# Mutating a minibinder against a bacterial protein tyrosine phosphatase

The target is a bacterial protein tyrosine phosphatase.

Target sequence: MELTAPYDNPYQGDTARVLFVCSVGLLRSPTAAAYFSGQGYNTRSCGSSVGMALIPISANLIEWAHQIVFMRYENKRETLALFQESDTVRDAIERKSVVFGIEDDFNYMQPELISELESCKHKLISVSRS

Starting minibinder: QSEREIEMHKEFFKEFKKEYDKTMERYERRLEDLEDEGDEEERKRIRERIEYLTRQFENFLDYLKEEAKDNPEIREALKKV

All structures and changes in binding described here are computed, and none has been checked by experiment.

## E5→K

What does reversing a charge early in the binder's first helix do?

Result: The design scores far below the start, which remains the incumbent. E5 rests against A34 and Y35 on a target helix, while the lysine version cannot be docked reliably. Positive charge may suit this spot poorly, though the contacts do not show why.

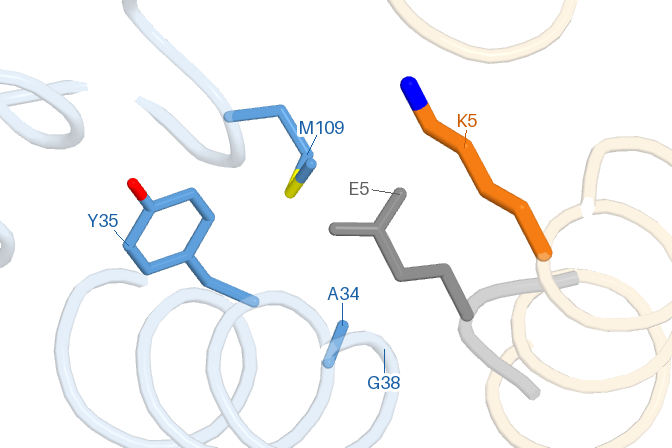
E5→K near target A34, Y35, G38 and M109, with the old side chain gray, the new one orange and target residues blue. Here and below, any dashes link polar atoms that lie close in one sampled model; the discussion ignores those that don't recur across predictions.

## E15→D and T23→I

How does a shorter acid fare alongside a greasier residue in helix 1?

Result: The pair is computed to be strongly unfavorable. In the incumbent, E15 meets target I55 and T23 meets target L54. With the mutant's placement uncertain, neither mutation can be singled out.

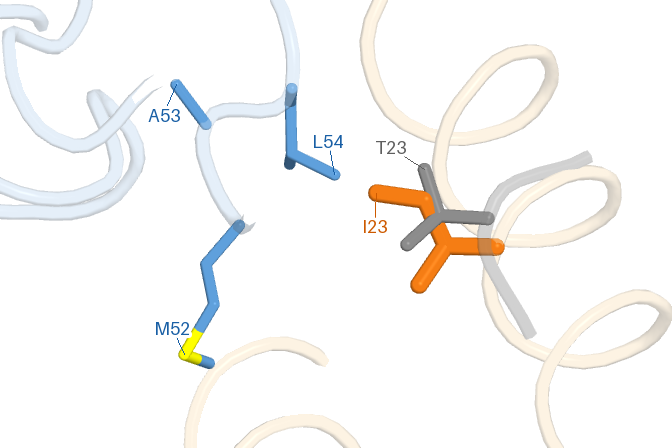
T23→I beside target M52, A53 and L54.

## L53→T

Can threonine stand in for a leucine in helix 2?

Result: This design falls far below the incumbent. L53 nestles against target L54, but threonine only grazes that residue, L26 and M52. Binder E5 also loses target A34. A short, partly polar side chain probably leaves this hydrophobic patch poorly covered.

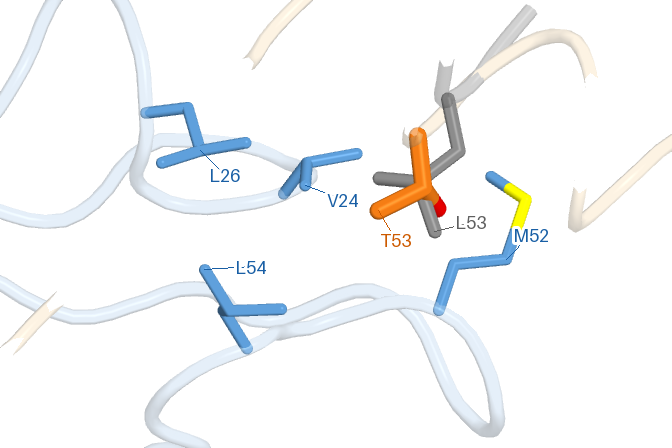
L53→T among target V24, L26, M52 and L54.

## F16→L and Y63→R

What happens when each helix gives up an aromatic ring?

Result: The change is computed to be highly unfavorable. F16 covers target L26, P30 and I55, while Y63 lies against target Y108 and M109. No dependable complex emerges for the mutant, and either loss could be responsible.

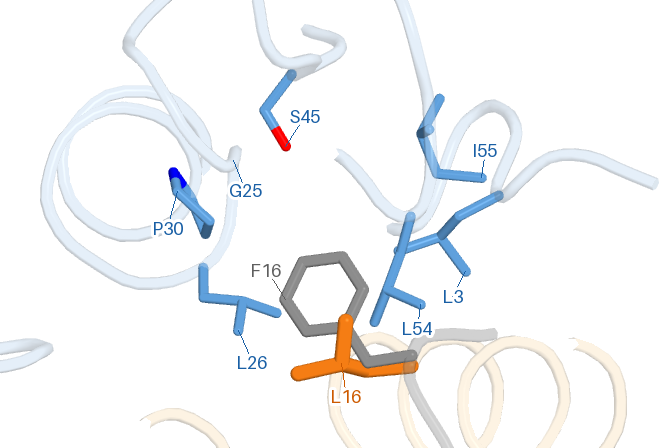
F16→L with target residues including L26, P30, L54 and I55.

## L53→M

How does the longer methionine do at position 53?

Result: It scores far below the incumbent, and its binding mode is unresolved. Since threonine also fares badly, the contact with target L54 seems to depend on leucine's size and branched shape as well as its hydrophobicity.

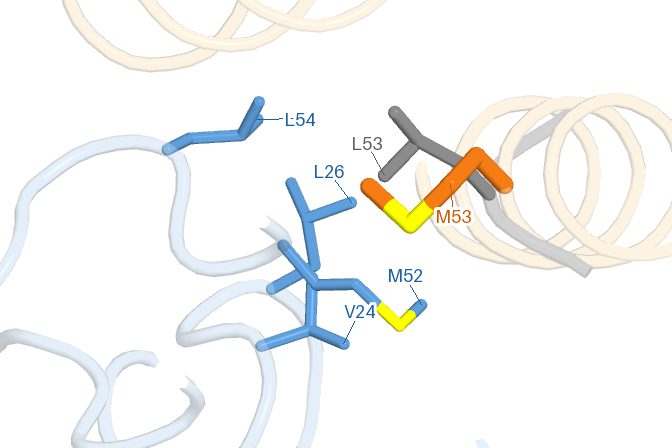
L53→M laid onto the earlier design's pose, near target V24, L26, M52 and L54.

## F60→I and Y63→M

Can aliphatic side chains replace two rings in helix 2?

Result: Together they are computed to be very unfavorable. Both original rings touch target Y108, with Y63 also reaching M109, and the mutant has no trustworthy placement. That loop may prefer aromatic partners, but the two effects cannot be separated.

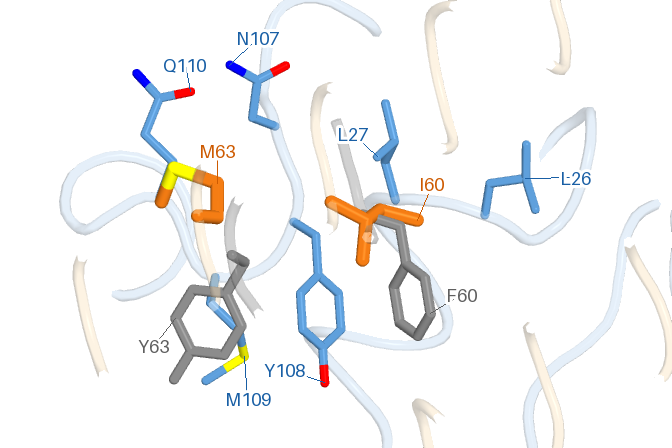
F60→I and Y63→M with target residues including L26, Y108 and M109.

## F16→R

What does arginine do in place of a helix 1 phenylalanine?

Result: The design scores above the start and becomes the incumbent. F16 offers only nonpolar contact with target L26, P30 and I55. R16 lies along L26, L54 and I55, and hydrogen-bonds to the backbones of G25 and S45 and to the S45 side chain. Binder F60 also gains target L26.

Arginine probably suits this site because its long stem covers hydrophobic surface while its tip reaches polar groups that neither phenylalanine nor leucine can satisfy.

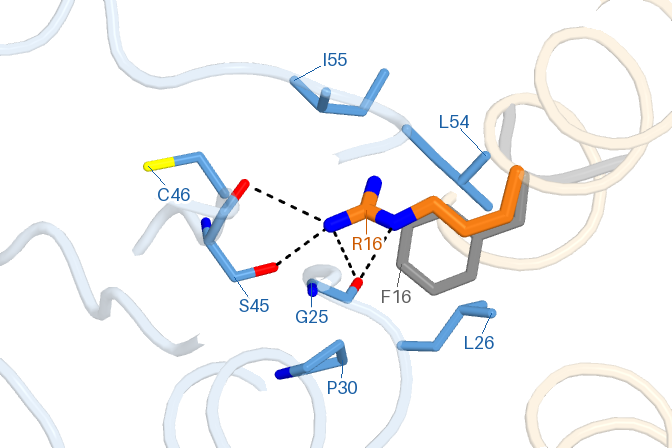
F16→R with target residues including G25, L26, S45, L54 and I55.

## F60→M

What if position 60 alone loses its ring?

Result: The mutation is computed to be unfavorable, so F60 stays. Methionine touches the same target residues, L26 and Y108, while binder R4 trades target S37 for a hydrogen bond to the Y41 backbone. A rigid, flat ring may fill the space better than a flexible chain.

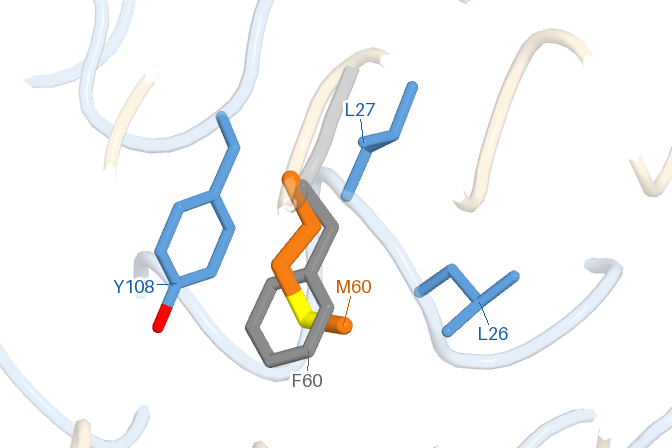
F60→M beside target L26, L27 and Y108.

## F12→Q

How does glutamine fare at another aromatic position in helix 1?

Result: Computed to be favorable, it joins R16 in a new incumbent. F12 sits against target P30 and A33. Q12 keeps the P30 contact and hydrogen-bonds to that residue's backbone, as well as to S45 and Y108. The amide can both donate and accept hydrogen bonds, which likely outweighs losing the A33 contact and binder R4's contact with target S37.

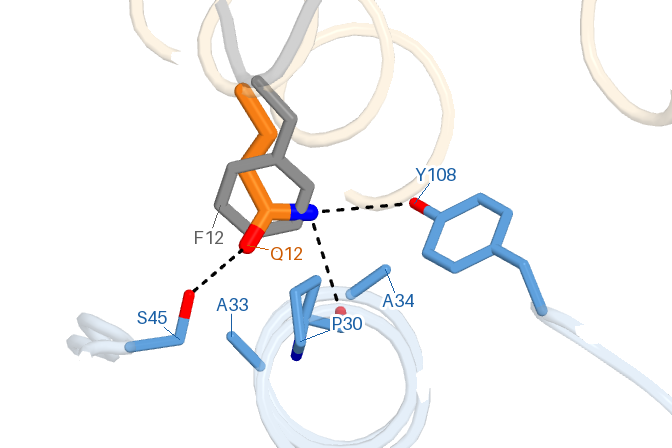
F12→Q among target P30, A33, A34, S45 and Y108.

## H9→Q

What about glutamine one helical turn earlier?

Result: The design scores about level with the incumbent, and H9 stays. Histidine hydrogen-bonds to target Y108 and leans on Y108 and M109, whereas glutamine merely brushes them and A34. Binder Q12 also loses its bond to target S45. The contacts do not explain why these losses cost so little.

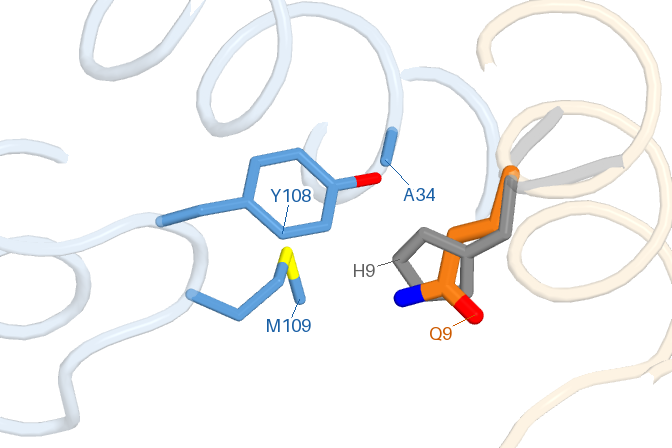
H9→Q near target A34, Y108 and M109.

## R49→G and F60→A

What follows from trimming two large side chains in helix 2?

Result: The design lands far below the incumbent, with no reliable docking arrangement. The mutations remove the side chains that meet target M52 (R49) and target L26 and Y108 (F60). Glycine may also loosen the helix, so the cause is ambiguous.

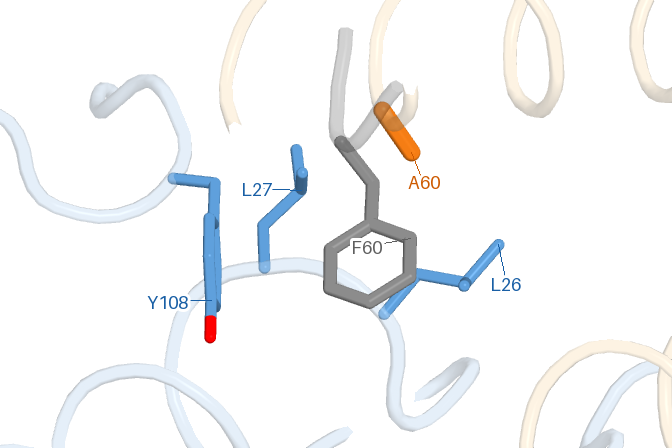
F60→A laid onto the earlier design's pose, near target L26, L27 and Y108.

## K18→P and Y27→W

How do a proline and a larger ring affect helix 1?

Result: The pair scores above the incumbent, and both mutations are carried forward. Position 18 has no lasting contact with the target before or after. Y27 hydrogen-bonds to the target's G51 backbone, while W27 instead rests on M52. Elsewhere, binder R4 gains target S37 and G38, E5 shifts from A34 to Y35, E19 loses I55 and T23 loses L54.

The broad indole may suit methionine, and proline, which usually disrupts helices, may alter how this one sits. Neither can be credited alone.

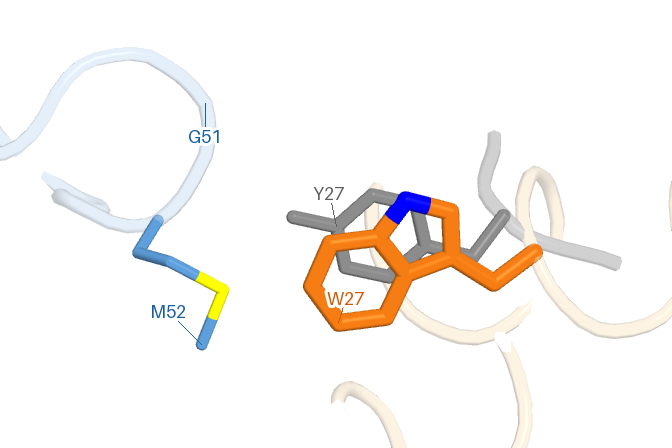
Y27→W beside target G51 and M52.

## E11→R and Q56→M

What comes of a charge reversal in helix 1 plus methionine in helix 2?

Result: The pair is computed to be roughly neutral and is not kept. E11 touches target Y7 and sits near the similarly charged D8, while R11 only skims target E2. M56 keeps glutamine's contacts with target L26 and L27 and adds V24. The effects could be small or could cancel.

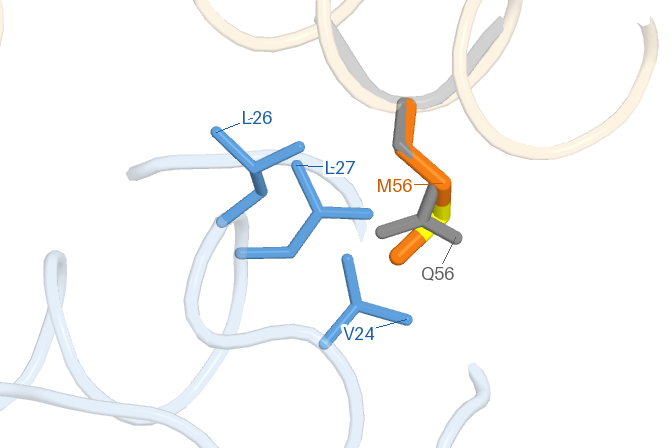
Q56→M near target V24, L26 and L27.

## M8→K and R49→A

How does adding a charge to helix 1 while removing one from helix 2 turn out?

Result: It is computed to be strongly unfavorable. M8 spans target A33, A34 and S37, but lysine retains only S37. A49 still touches target M52, as arginine does. Binder E5 loses target Y35, and Q12 loses its bonds to the P30 backbone and Y108. The losses cluster around position 8, suggesting that charge fits poorly beside those alanines, although R49→A may contribute.

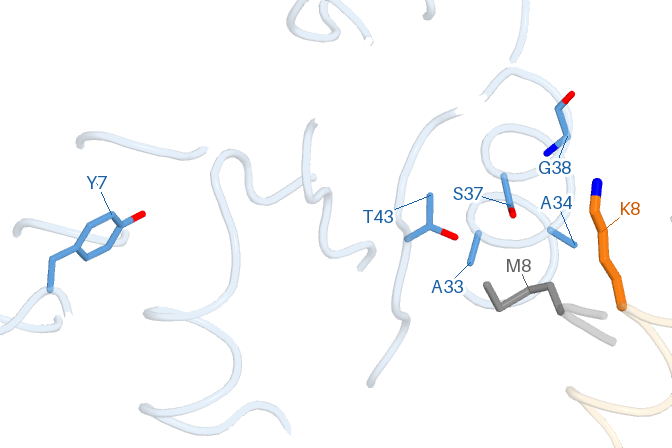
M8→K with target residues including A33, A34 and S37.

## D36→G

Does glycine late in helix 1 make a difference?

Result: The design scores about the same as the incumbent, so D36 remains. Neither residue engages the target consistently, which probably explains the tolerance.

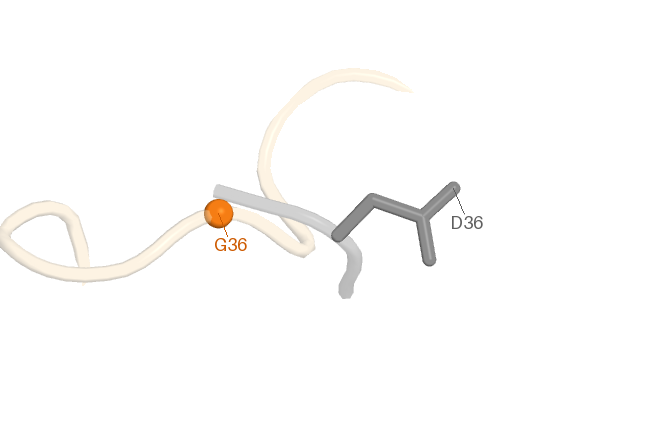
D36→G, with no target residue close enough to be drawn.

## E11→D

What does shortening the acid at position 11 do?

Result: The computed effect is essentially neutral, and E11 stays. Aspartate keeps the contact with target Y7 and hydrogen-bonds to the D8 backbone, but remains near D8's negative charge. Binder K14 gains a salt bridge to D8 and E15 reaches target P6, while R4 loses target S37 and G38. These shifts may offset each other.

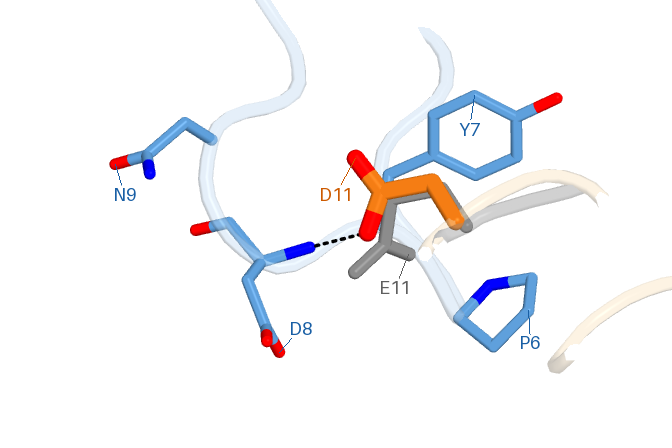
E11→D beside target P6, Y7, D8 and N9.

## E7→H

How does histidine compare with glutamate at position 7?

Result: The two designs score about evenly, and the incumbent stands. H7 removes a likely repulsion with target D8, hydrogen-bonds to its backbone and touches P10. Binder R4 gains a bond to the target's Y41 backbone, while R16 loses target L26. Added contacts at this edge bring no clear predicted gain.

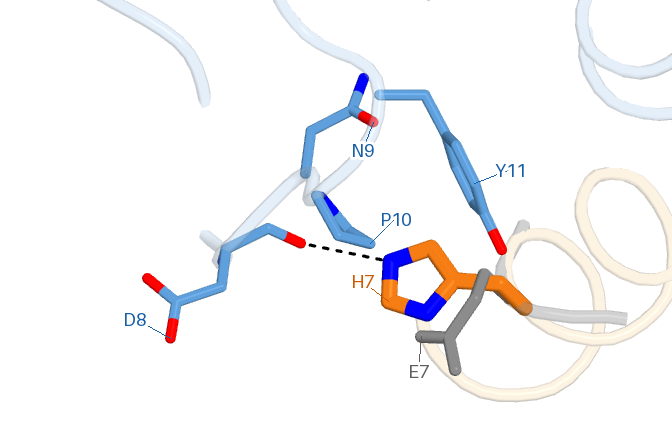
E7→H near target D8, N9, P10 and Y11.

## The final design

The best design carries F12→Q, F16→R, K18→P and Y27→W. It scores far above the start, and its interface is predicted with confidence.

Final sequence: QSEREIEMHKEQFKERKPEYDKTMERWERRLEDLEDEGDEEERKRIRERIEYLTRQFENFLDYLKEEAKDNPEIREALKKV

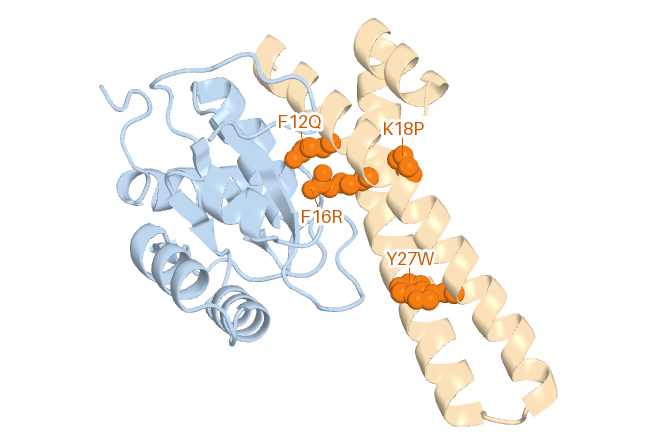
The whole final complex, with the target pale blue, the binder pale orange and side chains that differ from the start as orange spheres.

## What this target wants

The predictions favor long polar side chains at binder positions 12 and 16. Glutamine at 12 hydrogen-bonds to target P30, S45 and Y108, and arginine at 16 reaches G25 and S45 while covering L26, L54 and I55.

Around them, the models favor well-fitted nonpolar contacts: binder L53 against target L54, and F60 against L26 and Y108. Evidence from paired mutations also supports M8 against the target's alanines, Y63 against Y108 and M109, and W27 against M52 in combination with P18. In the final model, binder Y52 and N59 add hydrogen bonds to target D104 and N107, though neither is tested by mutation.

The predictions argue against lysine at 5, threonine or methionine at 53, and giving up the ring at 60, with lysine at 8 also suspect. The mutations tried at binder positions 7, 9, 11, 36 and 56 leave predicted binding little changed.